# Design review: an antibody Fv against a helix-turn-helix protein

The target was a helix-turn-helix type 11 domain-containing protein from unclassified Deltaproteobacteria, possibly a single domain of it.

Target sequence: MLFDKKEWSDLVMIAEMELVTRMLLCEYCNLFDSKGQAITKPKVLARTVGVTEKDVRKHLTLAKNAGWLETIDIDGHKGYRATVPV

Starting Fv: VH: EVQLLESGGGLVQPGGSLRLSCAASGITFELKDALYWVRQAPGKGLEWIGSIRLYNGGKTYYADSAKGRFTISRDNSKNTLYLQMNSLRAEDTAVYYCARMSRRGGEIYALWGQGTLVTVSS VL: DIQMTQSPSSLSASVGDRVTITCQASESIFKYSLAWYQQKPGKAPKLLIYRADDLQSGVPSRFSGSGSGTDFTLTISSLQPEDFATYYCQQYDIGRNYRYTFGGGTKVEIK

Computed backbone of the complex, before any changes:
Amino acid sequence: MLFDKKEWSDLVMIAEMELVTRMLLCEYCNLFDSKGQAITKPKVLARTVGVTEKDVRKHLTLAKNAGWLETIDIDGHKGYRATVPV
Amino acid sequence: EVQLLESGGGLVQPGGSLRLSCAASGITFELKDALYWVRQAPGKGLEWIGSIRLYNGGKTYYADSAKGRFTISRDNSKNTLYLQMNSLRAEDTAVYYCARMSRRGGEIYALWGQGTLVTVSS
Amino acid sequence: DIQMTQSPSSLSASVGDRVTITCQASESIFKYSLAWYQQKPGKAPKLLIYRADDLQSGVPSRFSGSGSGTDFTLTISSLQPEDFATYYCQQYDIGRNYRYTFGGGTKVEIK
């Protein structure tokens, strides 16, 4: 089953979440491959959104705990897979 | 072996209060899981009562029929969900179920308890 | 507050019949936030279908779901005696902040 990036991002835009979390998910979405997976790039995300790397890690963890991301290993590097919360 | 078990139902007079418990066994709730209460009056359909989100300290959501009278809470130490029901009315008579909706390995699962009967009668 | 309206409220059918149950949302929902449940007397509901058309493990392939937007359908392709039950749709749309409302139910009776 192919990942539908537009559908996922549309859901992110309407869901209840902190603004910084939403901004980071929208930017992180640009990194996803066709399976909805991407290596975490804290420096890139921090610069793009205008926050610290600590803030990036904090908000991606908040997103994971809310069910928007699932931690995966991509060739020895930490990454995430996009998921839809229940 | 995985199950939810409701308890605390019984007979109560109108205007009274009752606290229901939902104990989980054989499973640990994850922060992304959705926990909720559903009731079913005799011969009637399923009615969602309220939900609790685990990942943000337990934010709760309620149906209009429950707002102001019912409170959902969780005991972090006991793997248990609660429904406090106040100002009970005859129309609150129902079997009360607790349920968990979860995502595991790409599938969605719904786990329900067996239900506990609440009867509100004078 | 989104309302889920099921049709019909009840039906009678023979073993082998194709049965169709509809569920209409008062506002558009994402199709991946629609579930169907089967409930037999004295038992808790059992999940049949999630994300509108994904069959839960262990559910017979005669059950299927379809739809999007406001209109959703549960189909039983060849009704069996064990399918006598009441069926409910449920929305769990993330845009509704965990307000998991159910349809009114459809009771399926075997002729």

In the starting complex, the light chain covered a helical face made of target E7, D10, L11 and I14, along with W68 and P85. The heavy chain met target E16, N65, A66, G67 and T83, and both chains converged on the target's last residue, V86. Binder residues are labelled heavy or light and numbered sequentially along each chain. All structures and outcomes were computed, and none was checked by experiment.

## 1. Heavy Y55I

Heavy Y55, in CDR-H2, rested against target N65 and A66. In the prediction, Y55I looked like a step backward. No reliable pose emerged, so contacts could not explain the result.

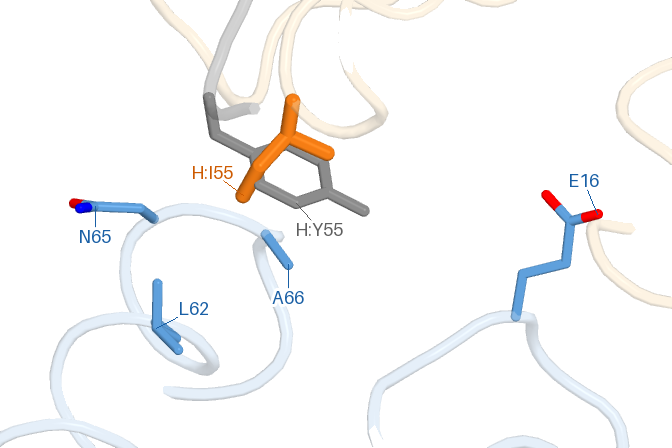
Heavy Y55I near target E16, L62, N65 and A66, with the old side chain gray, the new one orange and target residues blue. In every panel, a dashed line is a polar contact in that particular model; the description keeps to bonds found in a majority of the models.

## 2. Heavy M101L and light F30Y

Heavy M101, in CDR-H3, touched target V86, while light F30, in CDR-L1, lay across target E7, D10, L11 and I14. With both swaps made, binding was expected to rise far above the baseline, and both were carried forward.

Heavy L101 still met target V86, light Y30 kept only target L11, and light I94 reached target A15. The contacts did not account for so large a gain, and neither swap was tested alone.

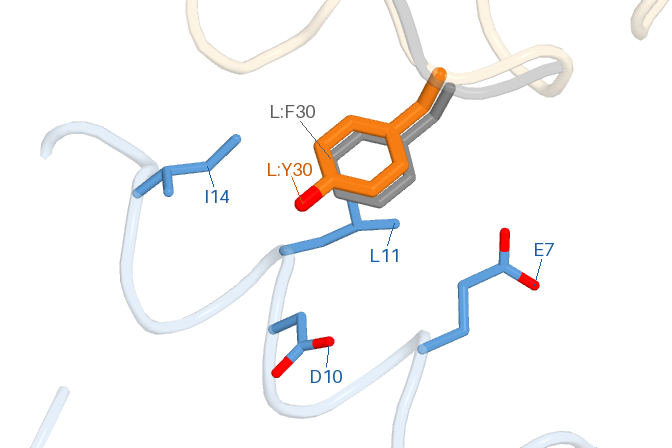
Light F30Y beside target E7, D10, L11 and I14.

## 3. Heavy G105D and light S33L/Y92R

Heavy G105 (CDR-H3) and light S33 (CDR-L1) had no consistent target partner, and light Y92 (CDR-L3) touched target V86. Relative to the baseline, these swaps strengthened the predicted association, and all three were kept.

The pose shifted. Light L33 met target L11, and light R92 added a hydrogen bond to the target P85 backbone. Heavy D105 and G106 bonded through their backbones to target E70, although this brought like charges close. Light Y30 bonded to target D10, and heavy R53 left target E16 for the V86 backbone. The added hydrogen bonds and hydrophobic contact probably outweighed the losses, with no swap separable from the rest.

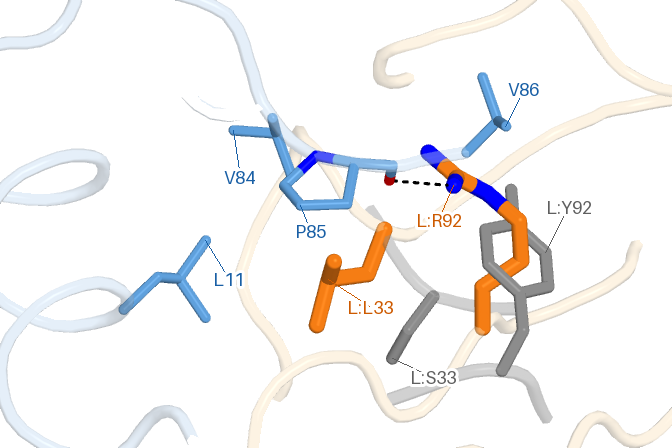
Light S33L/Y92R with target L11, V84, P85 and V86.

## 4. Heavy R104S

This trial examined serine in place of heavy R104, a CDR-H3 residue that only grazed target E70. Predicted binding was essentially unaffected, and the baseline stood. Serine was just as peripheral, which suggested that the long, charged side chain contributed little.

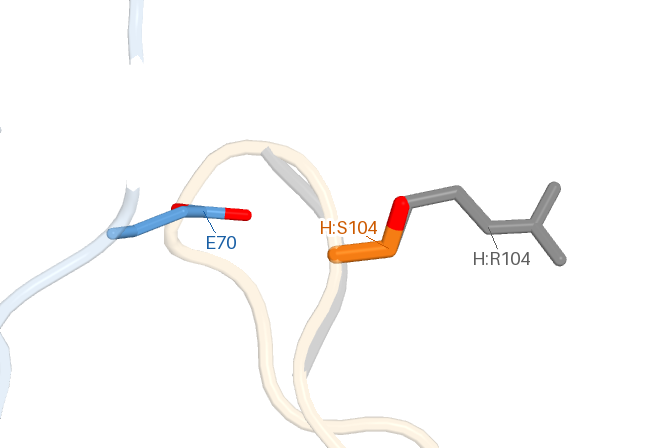
Heavy R104S near target E70.

## 5. Heavy L31P

Heavy L31, in CDR-H1, leaned on target N65. The L31P variant's modelled binding was on par with the baseline, and it was not adopted. Proline kept the contact, so either nonpolar side chain apparently sufficed.

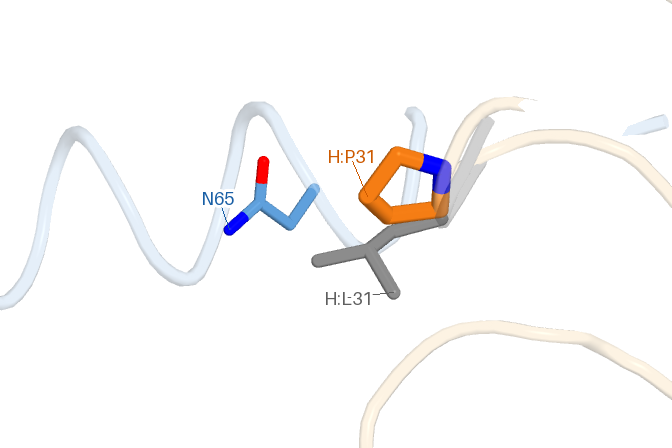
Heavy L31P next to target N65.

## 6. Heavy R53K and light Y30F/L33M

Heavy R53, in CDR-H2, hydrogen-bonded to the target V86 backbone. Light Y30 bonded to target D10 and touched E7 and L11, while light L33 also met target L11. The computed result looked like a large step backward.

Heavy K53 only brushed the target's tail, light F30 reached target I14 but could not bond to D10, and light M33 had no stable partner. The heavy chain also lost bonds to target E70. New CDR-L3 contacts evidently did not repay these scattered losses.

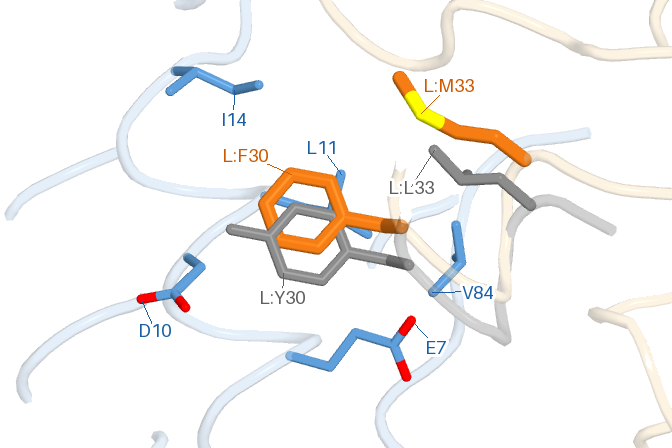
Light Y30F/L33M with target E7, D10, L11, I14 and V84.

## 7. Heavy R53K

Heavy R53, with its bond to the target V86 backbone, was now swapped alone. With lysine there, binding was expected to stay level with the baseline, which kept arginine. Lysine preserved the bond, so the drop in trial 6 probably came from the light swaps or from the combination.

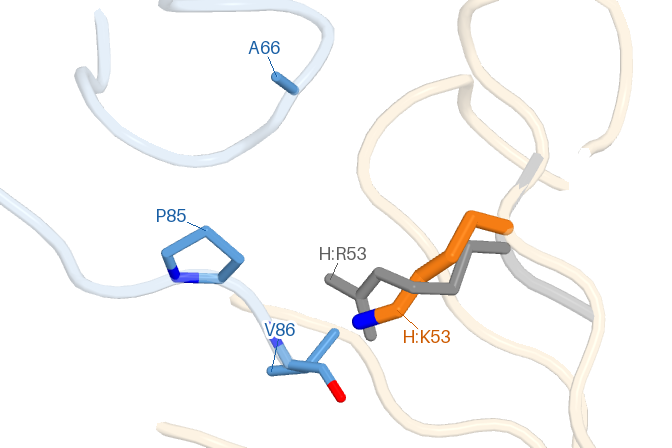
Heavy R53K near target A66, P85 and V86.

## 8. Heavy A34Q and light Y32H/G95L

Heavy A34 (CDR-H1) touched target V86, and light G95 (CDR-L3) skimmed target I14, A15 and E16. Light Y32 (CDR-L1) sat among target D4, E7, W8, L11 and V84, hydrogen-bonding with D4 and E7. Relative to the baseline, the swaps greatly weakened the predicted association.

Light H32 lost those bonds and target W8, while heavy Q34 stayed on target V86. Light L95 gained hydrophobic contacts and a backbone bond with target E16, but heavy-chain bonds to target E16, E70 and V86 disappeared. Extra contact in one loop apparently could not replace polar anchors elsewhere.

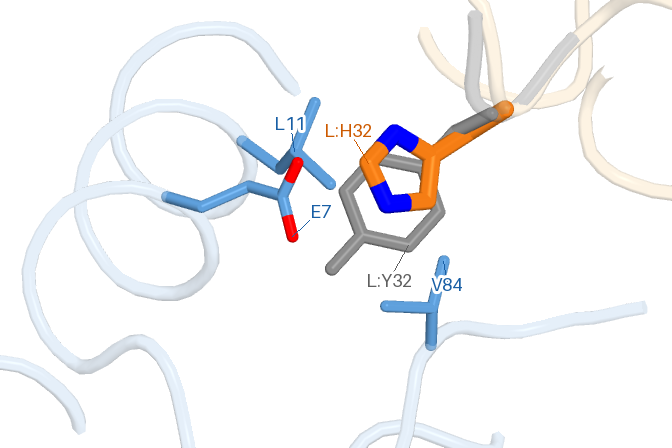
Light Y32H with target E7, L11 and V84, the old binder overlaid on the new pose.

## 9. Heavy L31P/L101A and light R92Y

Heavy L31 touched target N65, heavy L101 touched target V86, and light R92 met V86 while bonding to the target P85 backbone. Modelled binding was little affected by the three swaps, and none was kept.

Each replacement held its predecessor's contacts, including the bond from light position 92, although light Y30 lost its bond to target D10. These positions seemed tolerant, but opposing effects could have cancelled.

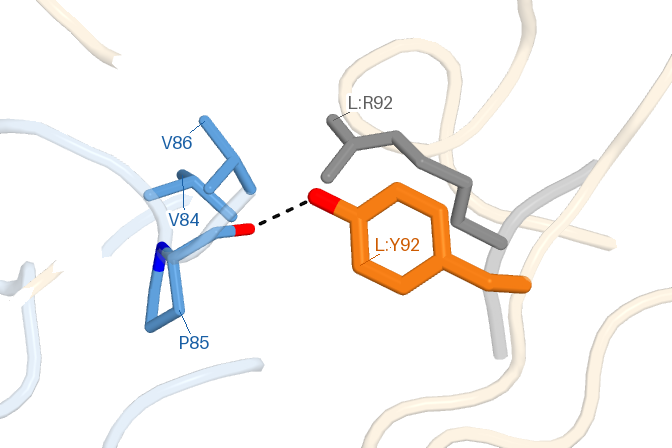
Light R92Y beside target V84, P85 and V86.

## 10. Heavy R53H and light Y30F

Heavy R53 bonded to the target V86 backbone, and light Y30 to target D10. The double variant's predicted binding was weaker than the baseline's.

Histidine hardly reached target V86, and phenylalanine added target I14 while giving up the D10 bond. Either missing hydrogen bond could have mattered, as could the lost salt bridge between heavy K32 and target E70.

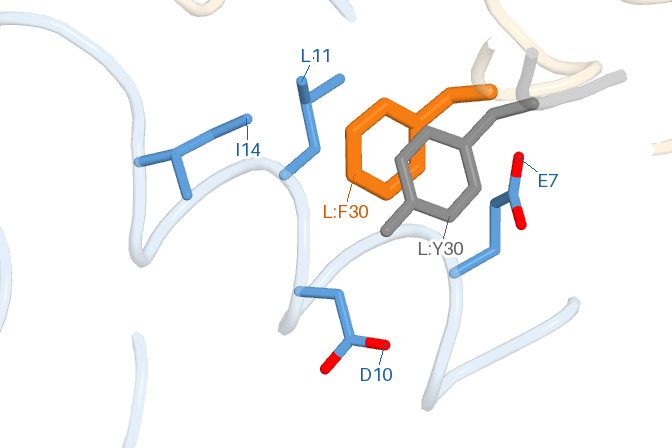
Light Y30F against target E7, D10, L11 and I14.

## 11. Heavy Y55L

Leucine replaced the heavy Y55 ring that lay on target N65 and A66. As modelled, this looked like a setback. Leucine touched the same residues, but with isoleucine also falling short, this surface seemed to prefer tyrosine's flat ring or hydroxyl to a branched aliphatic group.

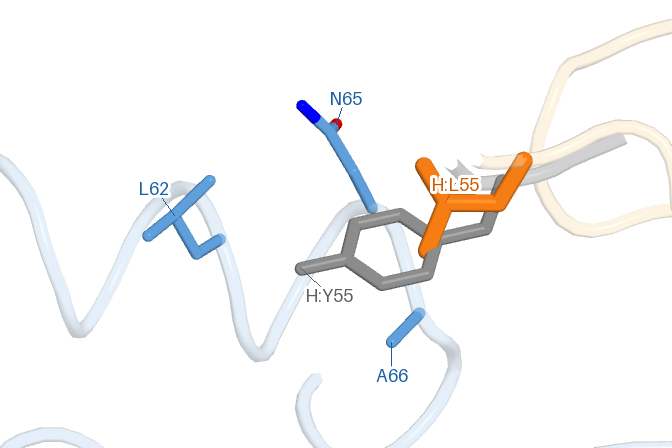
Heavy Y55L with target L62, N65 and A66.

## 12. Heavy D105K and light Y32R

Heavy D105 bonded through its backbone to the like-charged target E70, and light Y32 nestled among target D4, E7, W8, L11 and V84. With both positions made basic, binding was expected to fall below the baseline.

Heavy K105 kept the backbone bond without the repulsion. Light R32 formed a salt bridge with target E7 but left W8 and L11. Better charge matching may have been worth less than the ring's hydrophobic contacts, though the swaps were not separated.

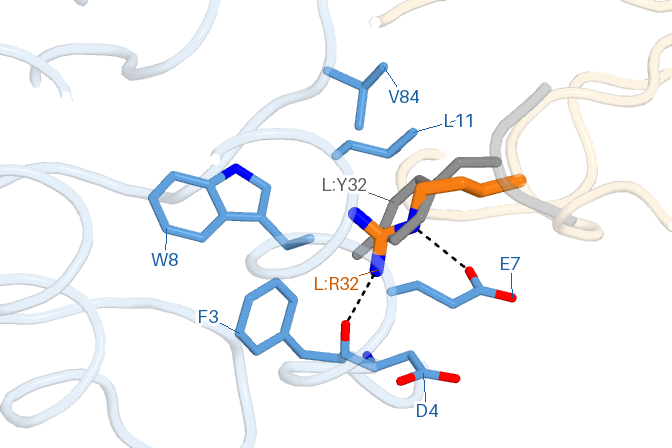
Light Y32R among target F3, D4, E7, W8, L11 and V84.

## 13. Light Y30F/Y98I

Light Y30 lay along the target helix and bonded to its D10, whereas light Y98, in CDR-L3, had no lasting target contact. Relative to the baseline, the pair sharply weakened the computed association.

Light F30 again lost the bond, light I98 made no stable contact, and light Y32 no longer rested on target D4. These changes hardly explained the size of the drop. Light Y98 may have supported its loop's shape.

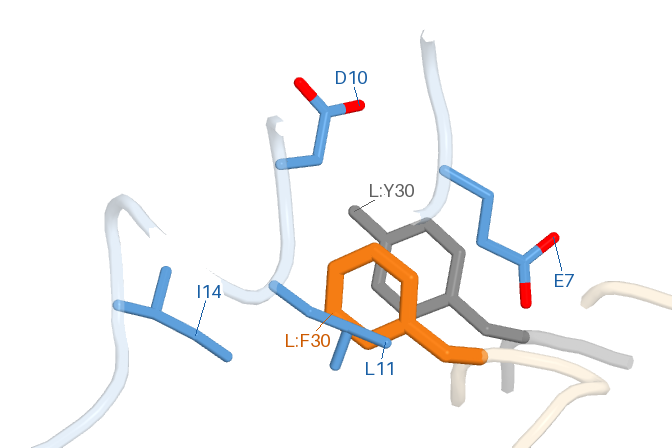
Light Y30F alongside target E7, D10, L11 and I14.

## 14. Light R51K/R92Y

This trial examined light R51 (CDR-L2), which touched target M1 and bonded to the L2 backbone, and light R92, which engaged target P85 and V86. Predicted binding was diminished by the swaps.

Light K51 lost hold of the target's N-terminus, while light Y92 kept the tail contacts. Because light R92Y had been tolerated alongside other swaps in trial 9, the shorter lysine was the likelier cause.

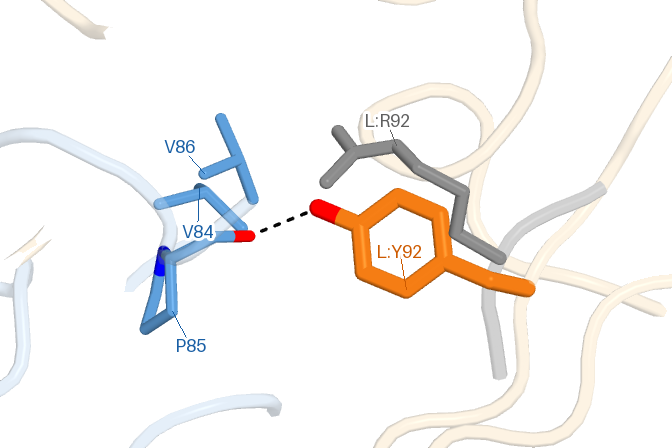
Light R92Y near target V84, P85 and V86.

## 15. Light K31H

Light K31, in CDR-L1, bonded through its backbone to target E7. The K31H variant's modelled binding roughly matched the baseline, so lysine stayed. Histidine kept that bond, added another to target E7 and touched D4, yet light Y32 lost target W8. The gains and the loss may have balanced.

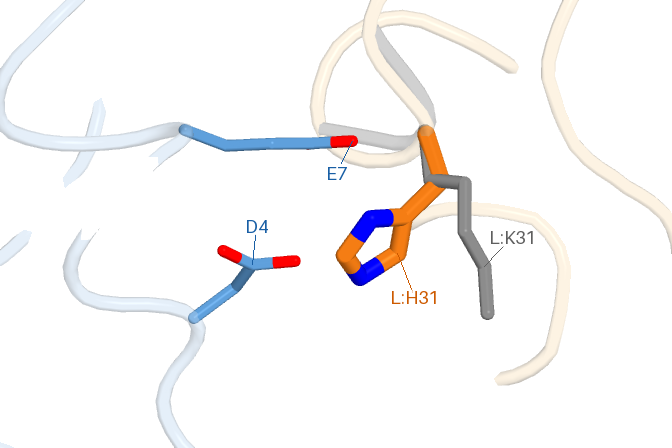
Light K31H beside target D4 and E7.

## 16. Light Y100R

Light Y100, in CDR-L3, hydrogen-bonded to the target V86 backbone. In the prediction, Y100R looked like an improvement, and it became the baseline.

Arginine kept the bond. Heavy R53 moved from target V86 to the A66 backbone, and light Y30 and I94 picked up target I14 and A15, respectively. Since V86 ended the modelled target chain, a positive side chain plausibly suited its terminal carboxylate.

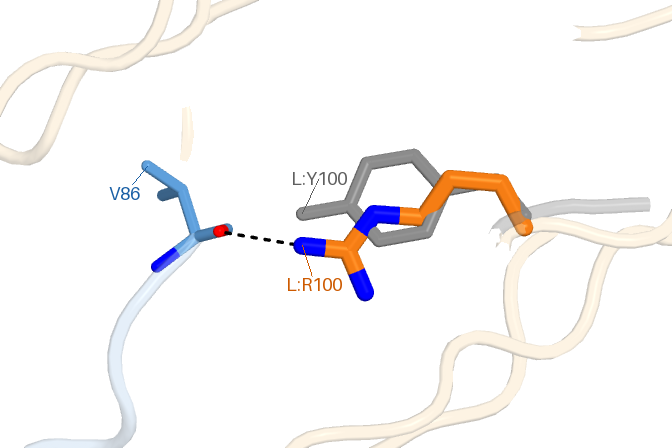
Light Y100R next to target V86.

## 17. Light R96K

Light R96, in CDR-L3, formed a salt bridge with target E16. With lysine in its place, binding was expected to stay about level, and the swap was not kept. Lysine still touched target E16 without the bridge, suggesting that this ion pair added little.

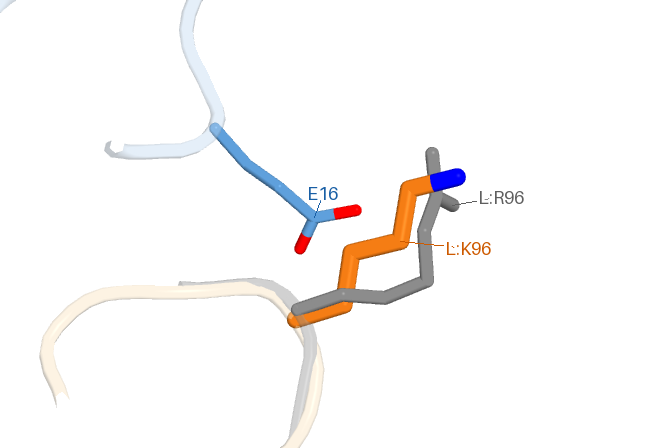
Light R96K near target E16.

## 18. Light Y32F/R92M

Light Y32 contacted target M1, D4, E7, L11 and V84, with hydrogen bonds to D4 and E7. Light R92 bonded to the target P85 backbone and touched V86. Relative to the baseline, the swaps weakened the predicted association.

Light F32 remained well surrounded but made no hydrogen bonds to the target, and light M92 lost steady contact. Both swaps removed donors, so nonpolar bulk was probably insufficient at one or both positions.

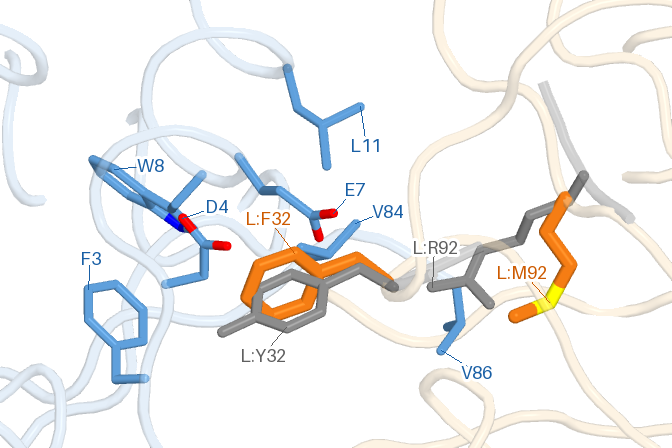
Light Y32F/R92M with target F3, D4, E7, W8, L11, V84 and V86.

## The final design

The best design came from trial 16 and carried heavy M101L/G105D and light F30Y/S33L/Y92R/Y100R. It was predicted to bind far better than the starting Fv, with a confidently modelled interface.

Final Fv: VH: EVQLLESGGGLVQPGGSLRLSCAASGITFELKDALYWVRQAPGKGLEWIGSIRLYNGGKTYYADSAKGRFTISRDNSKNTLYLQMNSLRAEDTAVYYCARLSRRDGEIYALWGQGTLVTVSS VL: DIQMTQSPSSLSASVGDRVTITCQASESIYKYLLAWYQQKPGKAPKLLIYRADDLQSGVPSRFSGSGSGTDFTLTISSLQPEDFATYYCQQRDIGRNYRRTFGGGTKVEIK

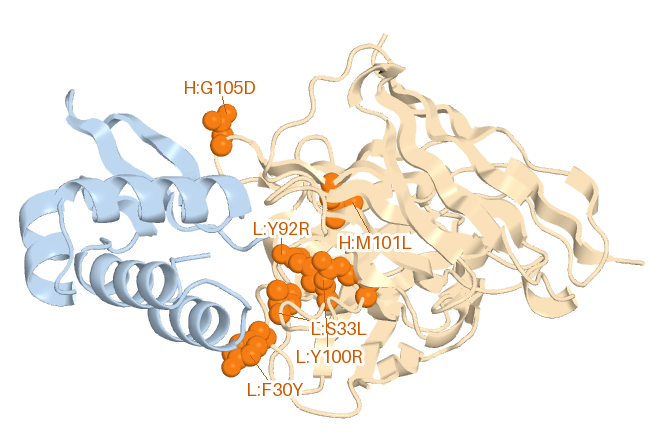
The whole final complex, with the target pale blue, the binder pale orange and side chains that differ from the start as orange spheres.

## What this target wants from a binder

Along the target's N-terminal segment and first helix, the predictions favored side chains that combined hydrophobic surface with hydrogen bonding: tyrosine at light 30 for target D10, and tyrosine at light 32 for the target D4 backbone. Every variant replacing either tyrosine fared worse, though always with other swaps present. Leucine at light 33 covered target L11, and arginine at light 51 reached target M1.

At the target's P85 and V86, the predictions favored hydrogen-bond donors, most clearly arginine at light 100, accompanied by light R92 and Y98 and by nonpolar heavy L101 and I108. This preference might change if the natural target chain continues past V86. Elsewhere, they favored tyrosine at heavy 55 against target N65 and A66, and a pose in which heavy K32 and the CDR-H3 backbone held target E70.

Heavy L31P, R53K and R104S and light K31H and R96K were each tolerated. The predictions argued against branched aliphatic residues at heavy 55, against stripping donors from the light-chain loops, and against trading established contacts for extra bulk or charge pairing.